The target was a NUDIX hydrolase from Actinomycetes.

Target sequence: MLMIHKTDNDRWALPGGGHEPGESIGDTVVREVKEETGYDVEVETITGTYTNPHHVMAYDDGEVRQQFSIAFRARLVGGDKRTSSESDVVEWLTRAQIEALNLHPSMRLRLDHALQDTGRPFIG

Starting antibody Fv, with heavy and light chains each numbered sequentially: VH: EVQLVESGGGLIQPGGSLRLSCVVSGFDFKYNSISWIRQAPGKGLEWVSVITNDGRTDYADSVKGRFTISRDSSQNTLYLQMNSLRAEDTAVYYCARQNPRRNAWGQGTLVTVSS VL: DIQMTQSPSPLSASVGDRVTITCQASQDIDDYLNWYQQKPGKAPKLLIHDASFLQAGVPSRFSGSGSGTDFTFTISSLQPEDIATYYCQQSLRLRWTFGGGTKVEIK

The two are predicted to dock like this:
Amino acid sequence: MLMIHKTDNDRWALPGGGHEPGESIGDTVVREVKEETGYDVEVETITGTYTNPHHVMAYDDGEVRQQFSIAFRARLVGGDKRTSSESDVVEWLTRAQIEALNLHPSMRLRLDHALQDTGRPFIG
Amino acid sequence: EVQLVESGGGLIQPGGSLRLSCVVSGFDFKYNSISWIRQAPGKGLEWVSVITNDGRTDYADSVKGRFTISRDSSQNTLYLQMNSLRAEDTAVYYCARQNPRRNAWGQGTLVTVSS
Amino acid sequence: DIQMTQSPSPLSASVGDRVTITCQASQDIDDYLNWYQQKPGKAPKLLIHDASFLQAGVPSRFSGSGSGTDFTFTISSLQPEDIATYYCQQSLRLRWTFGGGTKVEIK
């Protein structure tokens, strides 16, 4: 499993990031993986969707937002490992190595779902 | 399992220096950050300093320029060099692992700065 | 720095009472909030990480909730061994900040 270490909170995470206007969600995955890890990937399938219904962002102008995440399985097709401004370590880690890492519970959930062979994405 | 053991505390006069040690076992500095946290007698917890897995450091404003965090990975030991000590540095000093699932604190070492 | 405001500061309750402690962050910390228990002369012990996840071996009477800026720690039925000081702590940033603590006493 490809993992990155975040510089600002000392946590490990799956590669990823936010969608930007003008790209598809699949383009987001390819771009963010390239930016954070240096690897080129092809998106294969969705492994799950994830929300925290209790985390709502309210802004001074009255706007209210709630985030969600989409996790994907992707295949390595090229590129060379590198770090980014947001990550200081990029590593291929075994499941056993990942168990010892400082991960947020939401990342562990996504990893568990990605490693299960259910044939259907998690919907949350 | 995971253990952190602090040592090096004691009584020191203002302006003096001490070096605290934290011997760790059960994890690797390469994948973990470690912090110093202190607690003055009868007071709350105060973060002091951190060293990250890649060796970056940060300090509370109250100690910046006087305290230096370091580590020796070959000895599994974290250090806090404390210079120009003041009465307000009197506290129990803990080292702690920044990993929620494997959170671990040492039992602390007392530093008393008194004339 | 992210300021953590904890209340009530001292708290007295009877055995069996429901105890509630609140913690407010000065900015959105998502759910990056921990709860610690500290007994006199001991190091702090992590009870709850990331707002709501109990550490292994922590009794189920302890719980946590919240996200963003407002968080709640609850003891559903206070036991004599729960006499301690409780601290919240944000873990969004490497520069950890702690609430001022809540000393829980038995009436």

All structures and binding outcomes described here were computed, and none was measured in an experiment.

The first variant, heavy p.Asn99Val + light p.Asp50Gln, gave a large predicted loss against the starting design, which remained the reference. Heavy Asn99 had hydrogen-bonded to the backbone of target Ala100 and lain against Asn102. Light Asp50 had formed a salt bridge with target Arg11 and packed against His104 and Pro105. Valine has no side-chain hydrogen-bonding group and glutamine has no charge, so either could have been responsible. The variant could not be placed reliably on the target.

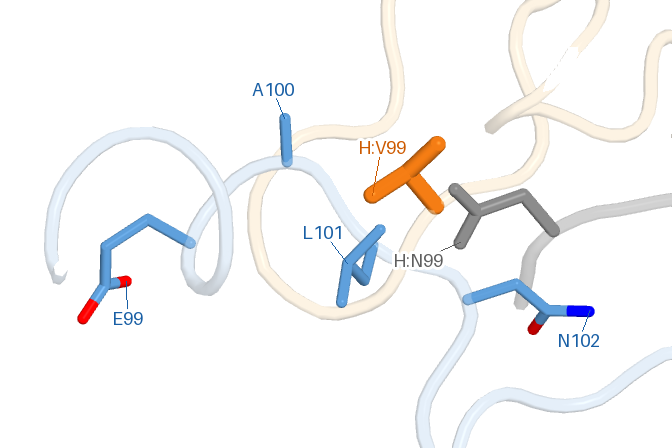
Heavy p.Asn99Val near target Glu99, Ala100, Leu101 and Asn102, with the old side chain in gray, the new one in orange and target residues in blue. Throughout, dashed lines are the polar contacts of just the one model drawn; the text follows the consensus of the predictions, so the two can differ.

Heavy p.Arg102His left predicted binding about the same and was not kept. In heavy CDR3, the arginine had only grazed target Glu99 and Ala100, and the histidine grazed Glu99 alone. Heavy Asn53 picked up packing against target His5. Despite the nearby glutamate, a full positive charge at heavy 102 seemed to contribute little.

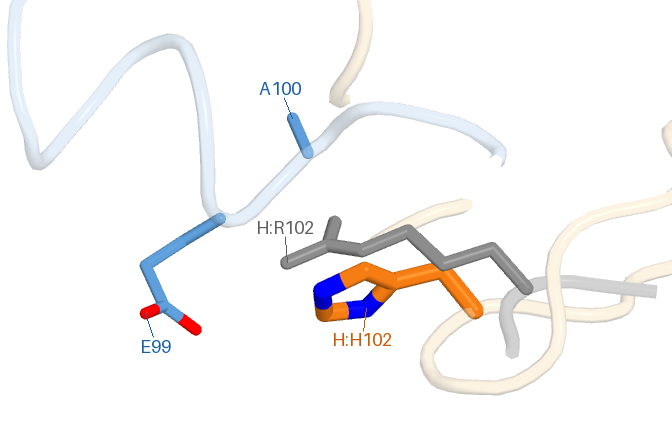
Heavy p.Arg102His with target Glu99 and Ala100.

Light p.Leu94Arg produced a predicted gain and became the reference. The leucine, in light CDR3, had rested against target Asp10. Arginine instead hydrogen-bonded to the backbone of target Thr7, while its own main chain bonded to that of Asp8. Heavy Asn53 again added packing on target His5. A long polar side chain plausibly suited this acidic loop better than a hydrophobic one, although Arg94 formed no salt bridge.

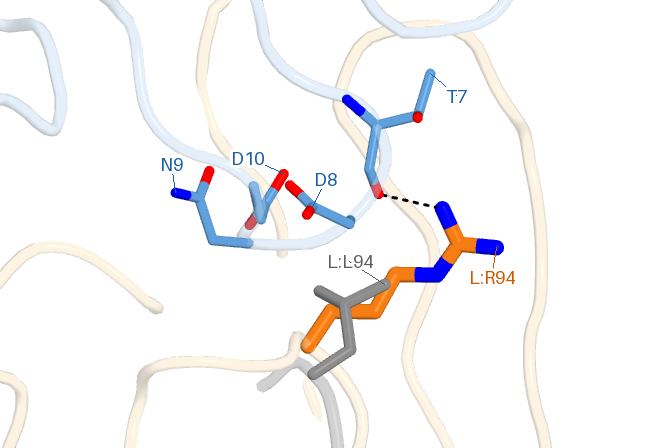
Light p.Leu94Arg beside target Thr7, Asp8, Asn9 and Asp10.

With heavy p.Tyr31Thr came a predicted loss, and the variant was dropped. The tyrosine ring in heavy CDR1 had covered target Trp12, Leu93 and Leu101. No dependable binding arrangement emerged with threonine, which was probably too small to cover this hydrophobic patch.

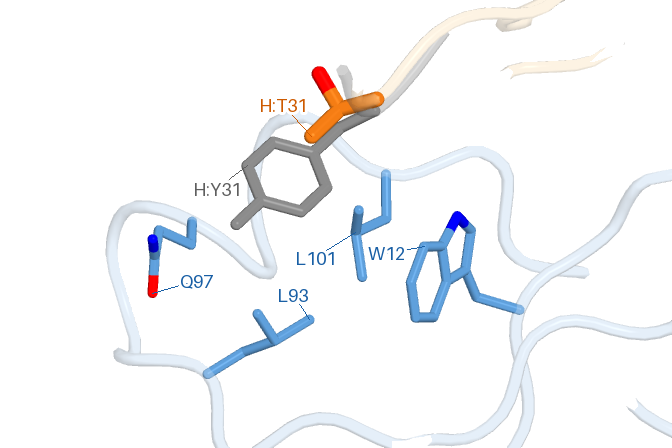
Heavy p.Tyr31Thr with target Trp12, Leu93, Gln97 and Leu101.

Heavy p.Asp54Ser + light p.Phe53Tyr brought a predicted gain, and both substitutions were carried forward. Heavy Asp54, in CDR2, had pressed against target Asp88 and Val89, placing two negative charges close together. Serine removed that pairing and hydrogen-bonded to Asp88. In light CDR2, Tyr53 lay against target Pro105 just as phenylalanine had. Relief of charge repulsion was a plausible explanation, but the two substitutions were not tested separately.

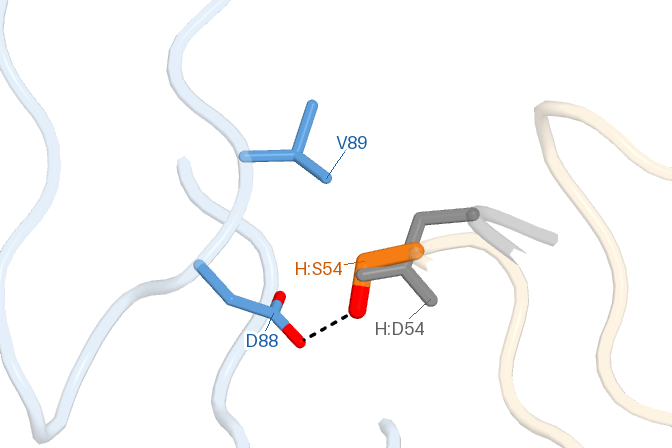
Heavy p.Asp54Ser next to target Asp88 and Val89.

Predicted binding was essentially unchanged by heavy p.Ser54Ala, so serine stayed. Alanine gave up the hydrogen bond to target Asp88 and simply packed against it. The bond therefore looked dispensable, suggesting that a small, uncharged residue was enough here.

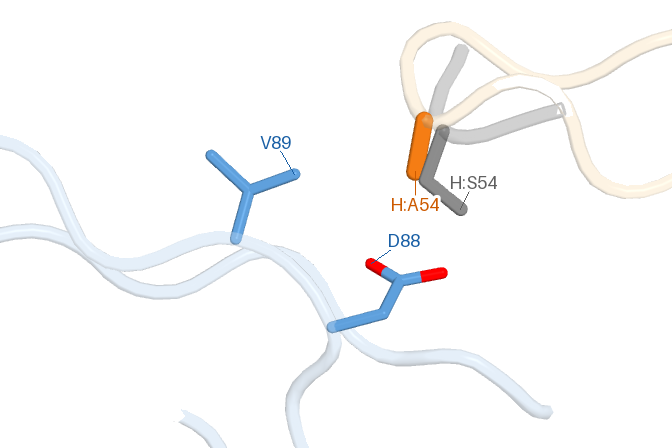
Heavy p.Ser54Ala next to target Asp88 and Val89.

Heavy p.Ser33Gly was neutral in the prediction and was not adopted. The serine in heavy CDR1 had hydrogen-bonded to target Asp10, and glycine reached the same residue through its backbone. Heavy Tyr31 gained hydrogen bonds to target Trp12 and Gln97, and heavy Thr52 settled against Asp10, while heavy Pro100 lost its contact with target Asn102. These shifts may have balanced out, with the main chain standing in for the missing hydroxyl.

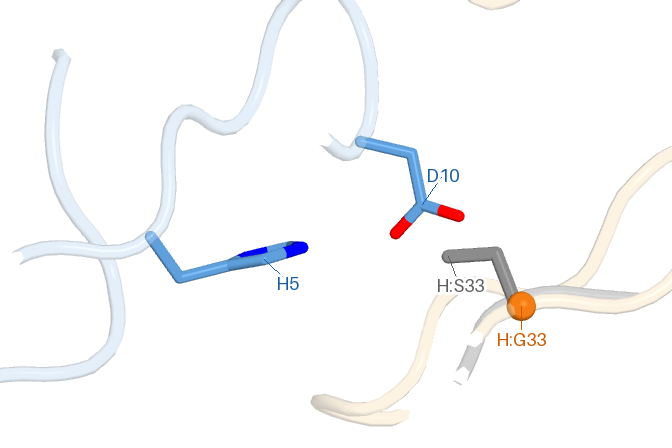
Heavy p.Ser33Gly with target His5 and Asp10.

Heavy p.Lys30Gln made no appreciable difference to predicted binding, and the reference stood. Neither side chain held a persistent contact with the target, which probably explained why removing this CDR1 charge mattered so little.

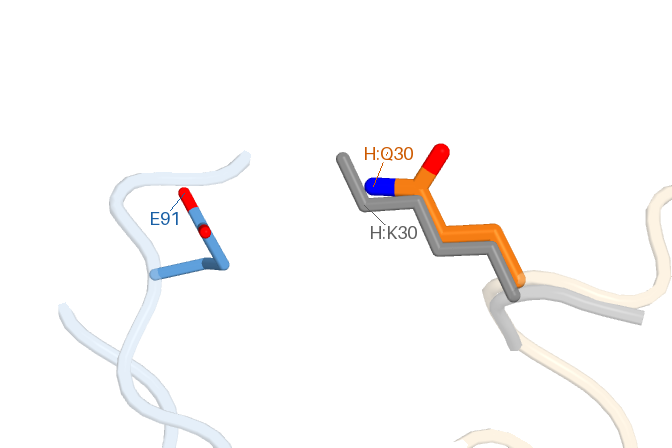
Heavy p.Lys30Gln and target Glu91.

The prediction was also level for heavy p.Gln98Ala, which was set aside. The glutamine in heavy CDR3 had only brushed target Asn102, whereas alanine hydrogen-bonded to it through the backbone. Such a bond needs no particular side chain, and the long amide appeared to be expendable.

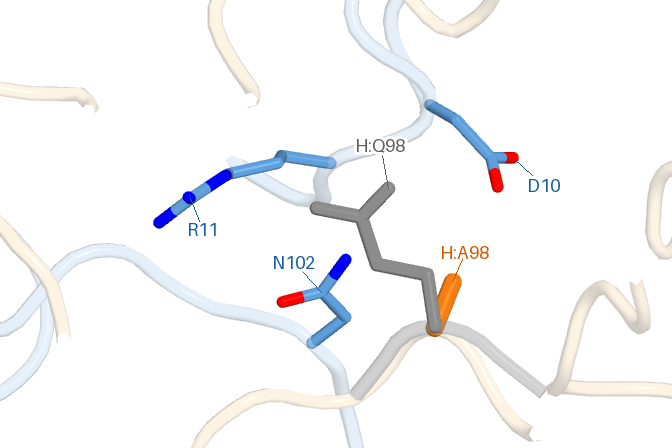
Heavy p.Gln98Ala with target Asp10, Arg11 and Asn102.

Light p.Asp50Arg caused a large predicted loss and was rejected. It removed the light CDR2 aspartate that paired with target Arg11 and lay against His104 and Pro105, and the model found no convincing placement for the variant. A bulky positive residue facing Arg11 would be expected to turn attraction into repulsion. Together with the earlier variant containing light Gln50, this suggested that the negative charge mattered, although only the arginine was tested alone.

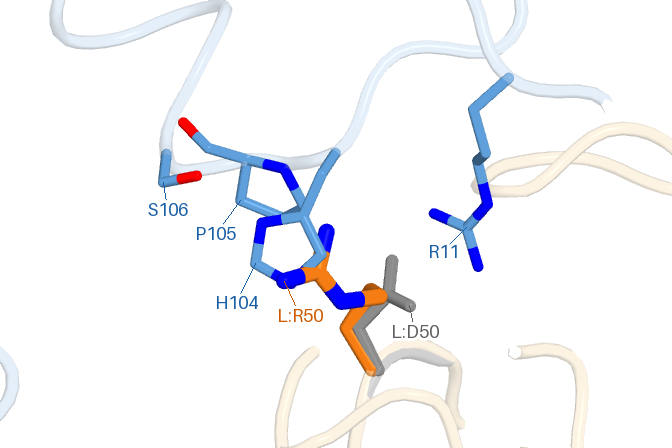
Light p.Asp50Arg laid onto the reference's pose, with target Arg11, His104, Pro105 and Ser106.

For heavy p.Ser33Arg the outcome was a predicted loss, and serine was retained. In place of serine's hydrogen bond to target Asp10, arginine formed salt bridges with Asp10 and Asp88 and bonded to the backbone of Thr7. Heavy Tyr31 also gained a backbone bond to target Trp12. However, heavy Asn53 lost its hydrogen bond and packing with target His5, and heavy Ser54 lost its bond to Asp88. Since glycine had been tolerated, size was the likely problem: arginine matched the local charge but apparently displaced neighboring CDR2 contacts.

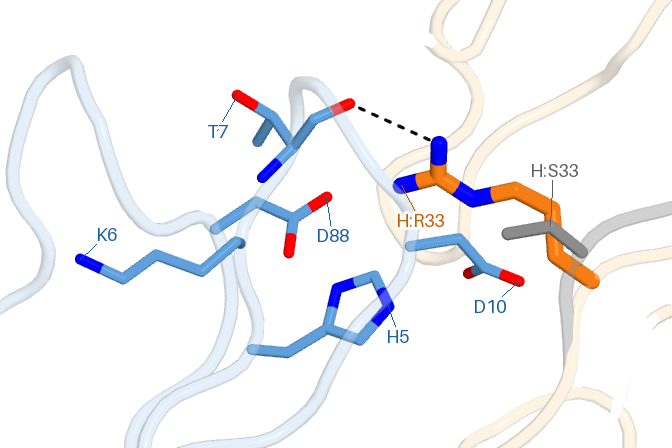
Heavy p.Ser33Arg among target His5, Lys6, Thr7, Asp10 and Asp88.

Heavy p.Tyr31Phe + heavy p.Arg101Lys yielded no clear predicted change, and neither was kept. Phenylalanine covered target Trp12, Leu93 and Leu101 as tyrosine had, consistent with the ring mattering more than its hydroxyl. In heavy CDR3, lysine lost the arginine's salt bridge to target Glu99 and its packing on Arg108, yet remained near the positive charge of Arg108. Those contacts may have been worth little, or the two substitutions may have offset each other.

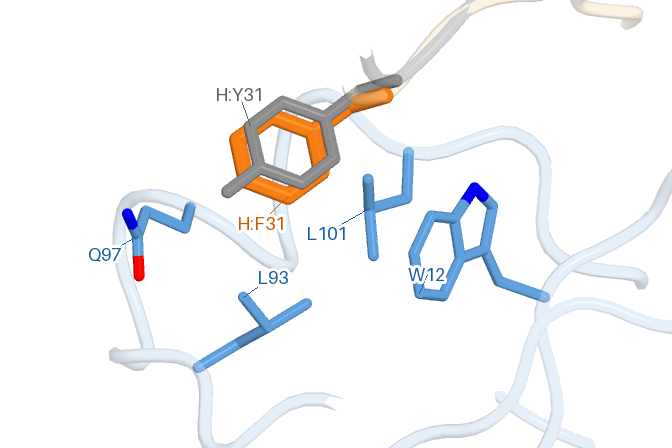
Heavy p.Tyr31Phe with target Trp12, Leu93, Gln97 and Leu101.

A predicted gain followed heavy p.Asn53Val, which became the reference. The asparagine in heavy CDR2 had both hydrogen-bonded to target His5 and packed against it, and valine kept only the packing. Heavy Tyr31 gained a backbone bond to target Trp12, while heavy Arg56 lost its salt bridge with target Asp88. The contact changes alone did not explain the gain. One possibility was that a compact nonpolar group was easier to bury against the histidine ring than an amide, which must shed bound water.

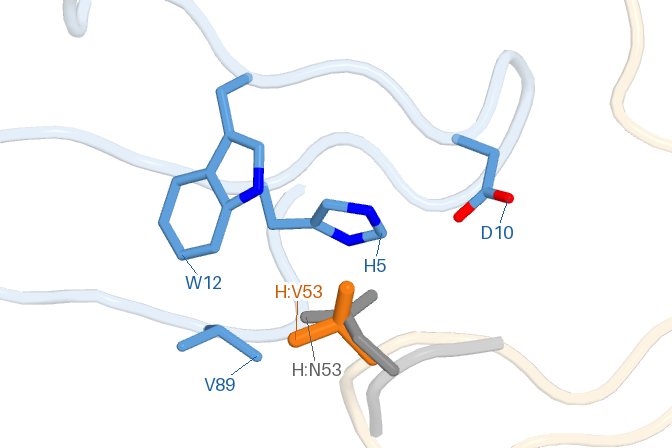
Heavy p.Asn53Val with target His5, Asp10, Trp12 and Val89.

Heavy p.Gln98Thr + light p.Leu92Phe registered a predicted gain, and the pair entered the reference. Heavy Gln98 had been making a backbone hydrogen bond to target Asn102, whereas threonine only skimmed Asp10 and Asn102. In light CDR3, both leucine and phenylalanine at position 92 made marginal contact with target Asp8 and Asn9. The salt bridge between heavy Arg56 and target Asp88 returned. With so little direct contact, an effect on loop shape was conceivable, but neither substitution could be credited individually.

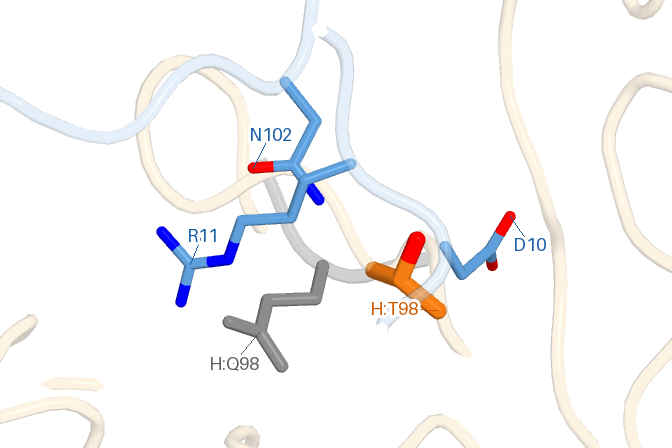
Heavy p.Gln98Thr with target Asp10, Arg11 and Asn102.

Heavy p.Tyr31Trp led to a predicted gain and was carried forward. Tryptophan packed against target Trp12 and Leu101 but lacked the tyrosine's contact with Leu93, so the gain did not come from reaching more residues. Its broader ring may have covered the remaining partners more fully. That reading fitted the loss with threonine and the tolerance of phenylalanine in a double variant.

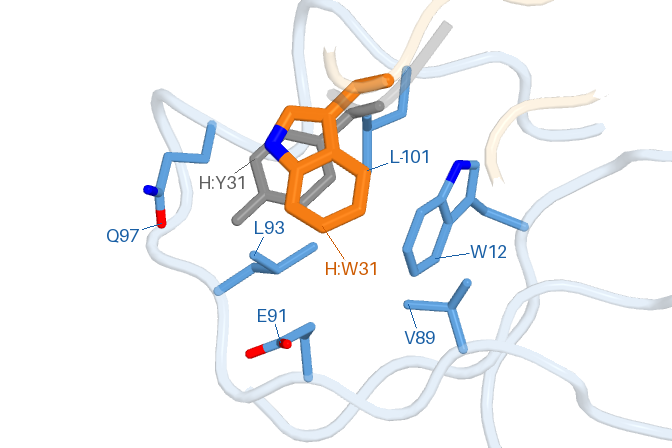
Heavy p.Tyr31Trp with target Trp12, Val89, Glu91, Leu93, Gln97 and Leu101.

Heavy p.Thr52Tyr resulted in a predicted loss and was discarded. The threonine in heavy CDR2 had rested on target Asp10. Tyrosine kept that contact and reached His5, and light Trp96 gained packing on target Asn9 and Asp10. Heavy Val53, however, lost its packing on target His5 and Trp12. The large ring seemed to have crowded out a better-fitting neighbor.

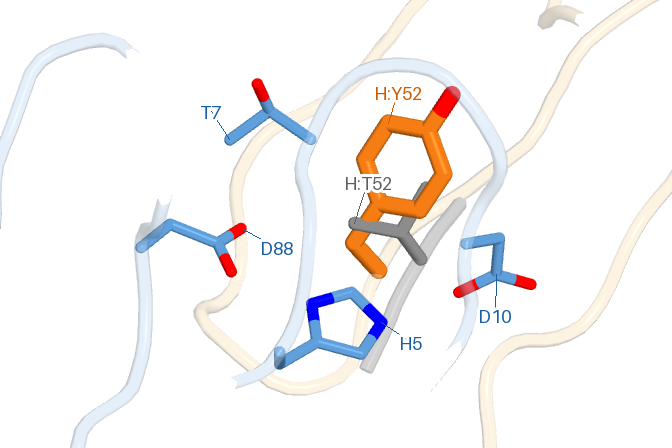
Heavy p.Thr52Tyr among target His5, Thr7, Asp10 and Asp88.

Heavy p.Asn99Lys showed a predicted loss, leaving the reference in place. Lysine preserved the hydrogen bond to the backbone of target Ala100 but not the asparagine's packing on Asn102, and heavy Val53 lost contact with target Trp12. The hydrogen bond alone was apparently insufficient. A short amide may have fitted this site better than a long, flexible amine, a reading also compatible with the earlier double variant containing heavy Val99.

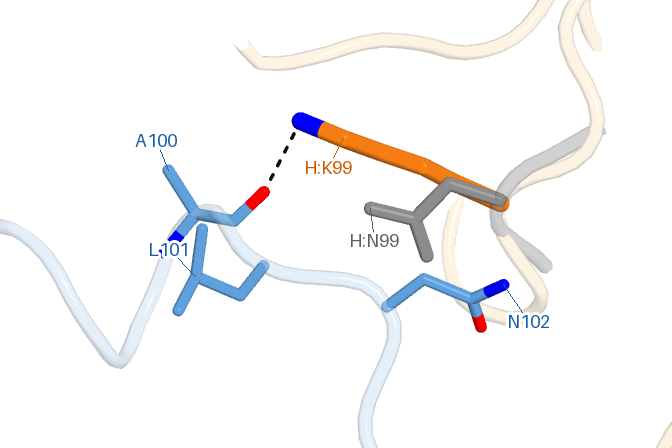
Heavy p.Asn99Lys with target Ala100, Leu101 and Asn102.

The best design overall was the reference established by heavy p.Tyr31Trp. It carried heavy p.Tyr31Trp + p.Asn53Val + p.Asp54Ser + p.Gln98Thr and light p.Phe53Tyr + p.Leu92Phe + p.Leu94Arg. It showed a large predicted gain over the start, and its interface was modelled with confidence.

Final sequence: VH: EVQLVESGGGLIQPGGSLRLSCVVSGFDFKWNSISWIRQAPGKGLEWVSVITVSGRTDYADSVKGRFTISRDSSQNTLYLQMNSLRAEDTAVYYCARTNPRRNAWGQGTLVTVSS VL: DIQMTQSPSPLSASVGDRVTITCQASQDIDDYLNWYQQKPGKAPKLLIHDASYLQAGVPSRFSGSGSGTDFTFTISSLQPEDIATYYCQQSFRRRWTFGGGTKVEIK

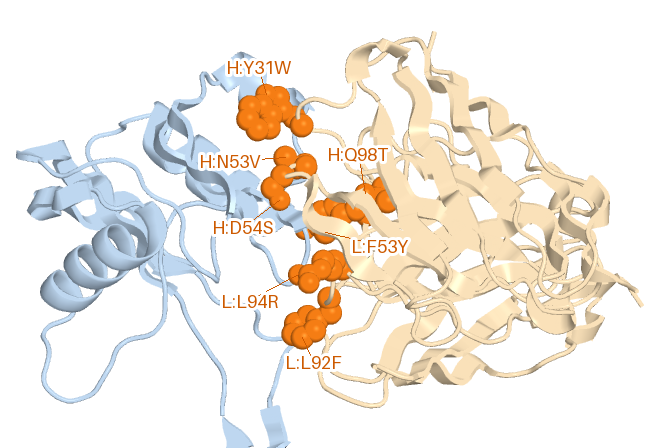
The whole final complex, with the target in pale blue, the binder in pale orange and side chains that differ from the start as orange spheres.

Taken together, the predictions favored a large aromatic residue at heavy 31, best of all tryptophan, over target Trp12 and Leu101, with a compact nonpolar valine at heavy 53 against target His5 and Trp12. They favored aspartate at light 50 opposite target Arg11, asparagine at heavy 99 against target Ala100 and Asn102, and arginine at light 94 along the backbone of target Thr7 and Asp8. Near target Asp10 and Asp88, small residues suited heavy 33, 52 and 54, with serine and alanine doing equally well at 54.

Other modelled contacts were never varied, so their importance remained unknown. These included salt bridges from heavy Arg56 to target Asp88 and from light Arg93 to target Asp8, hydrogen bonds from light Asp28 and Asp30 to target His55, and contacts of light Asp31, Tyr32 and Ser91 around target His104 and Arg11.

The predictions argued against shrinking heavy 31 to threonine, putting a positive charge at light 50 or heavy 99 and, less certainly, leaving an acid at heavy 54. They also disfavored bulky residues at heavy 33 and 52, where even attractive new contacts came at the expense of their neighbors.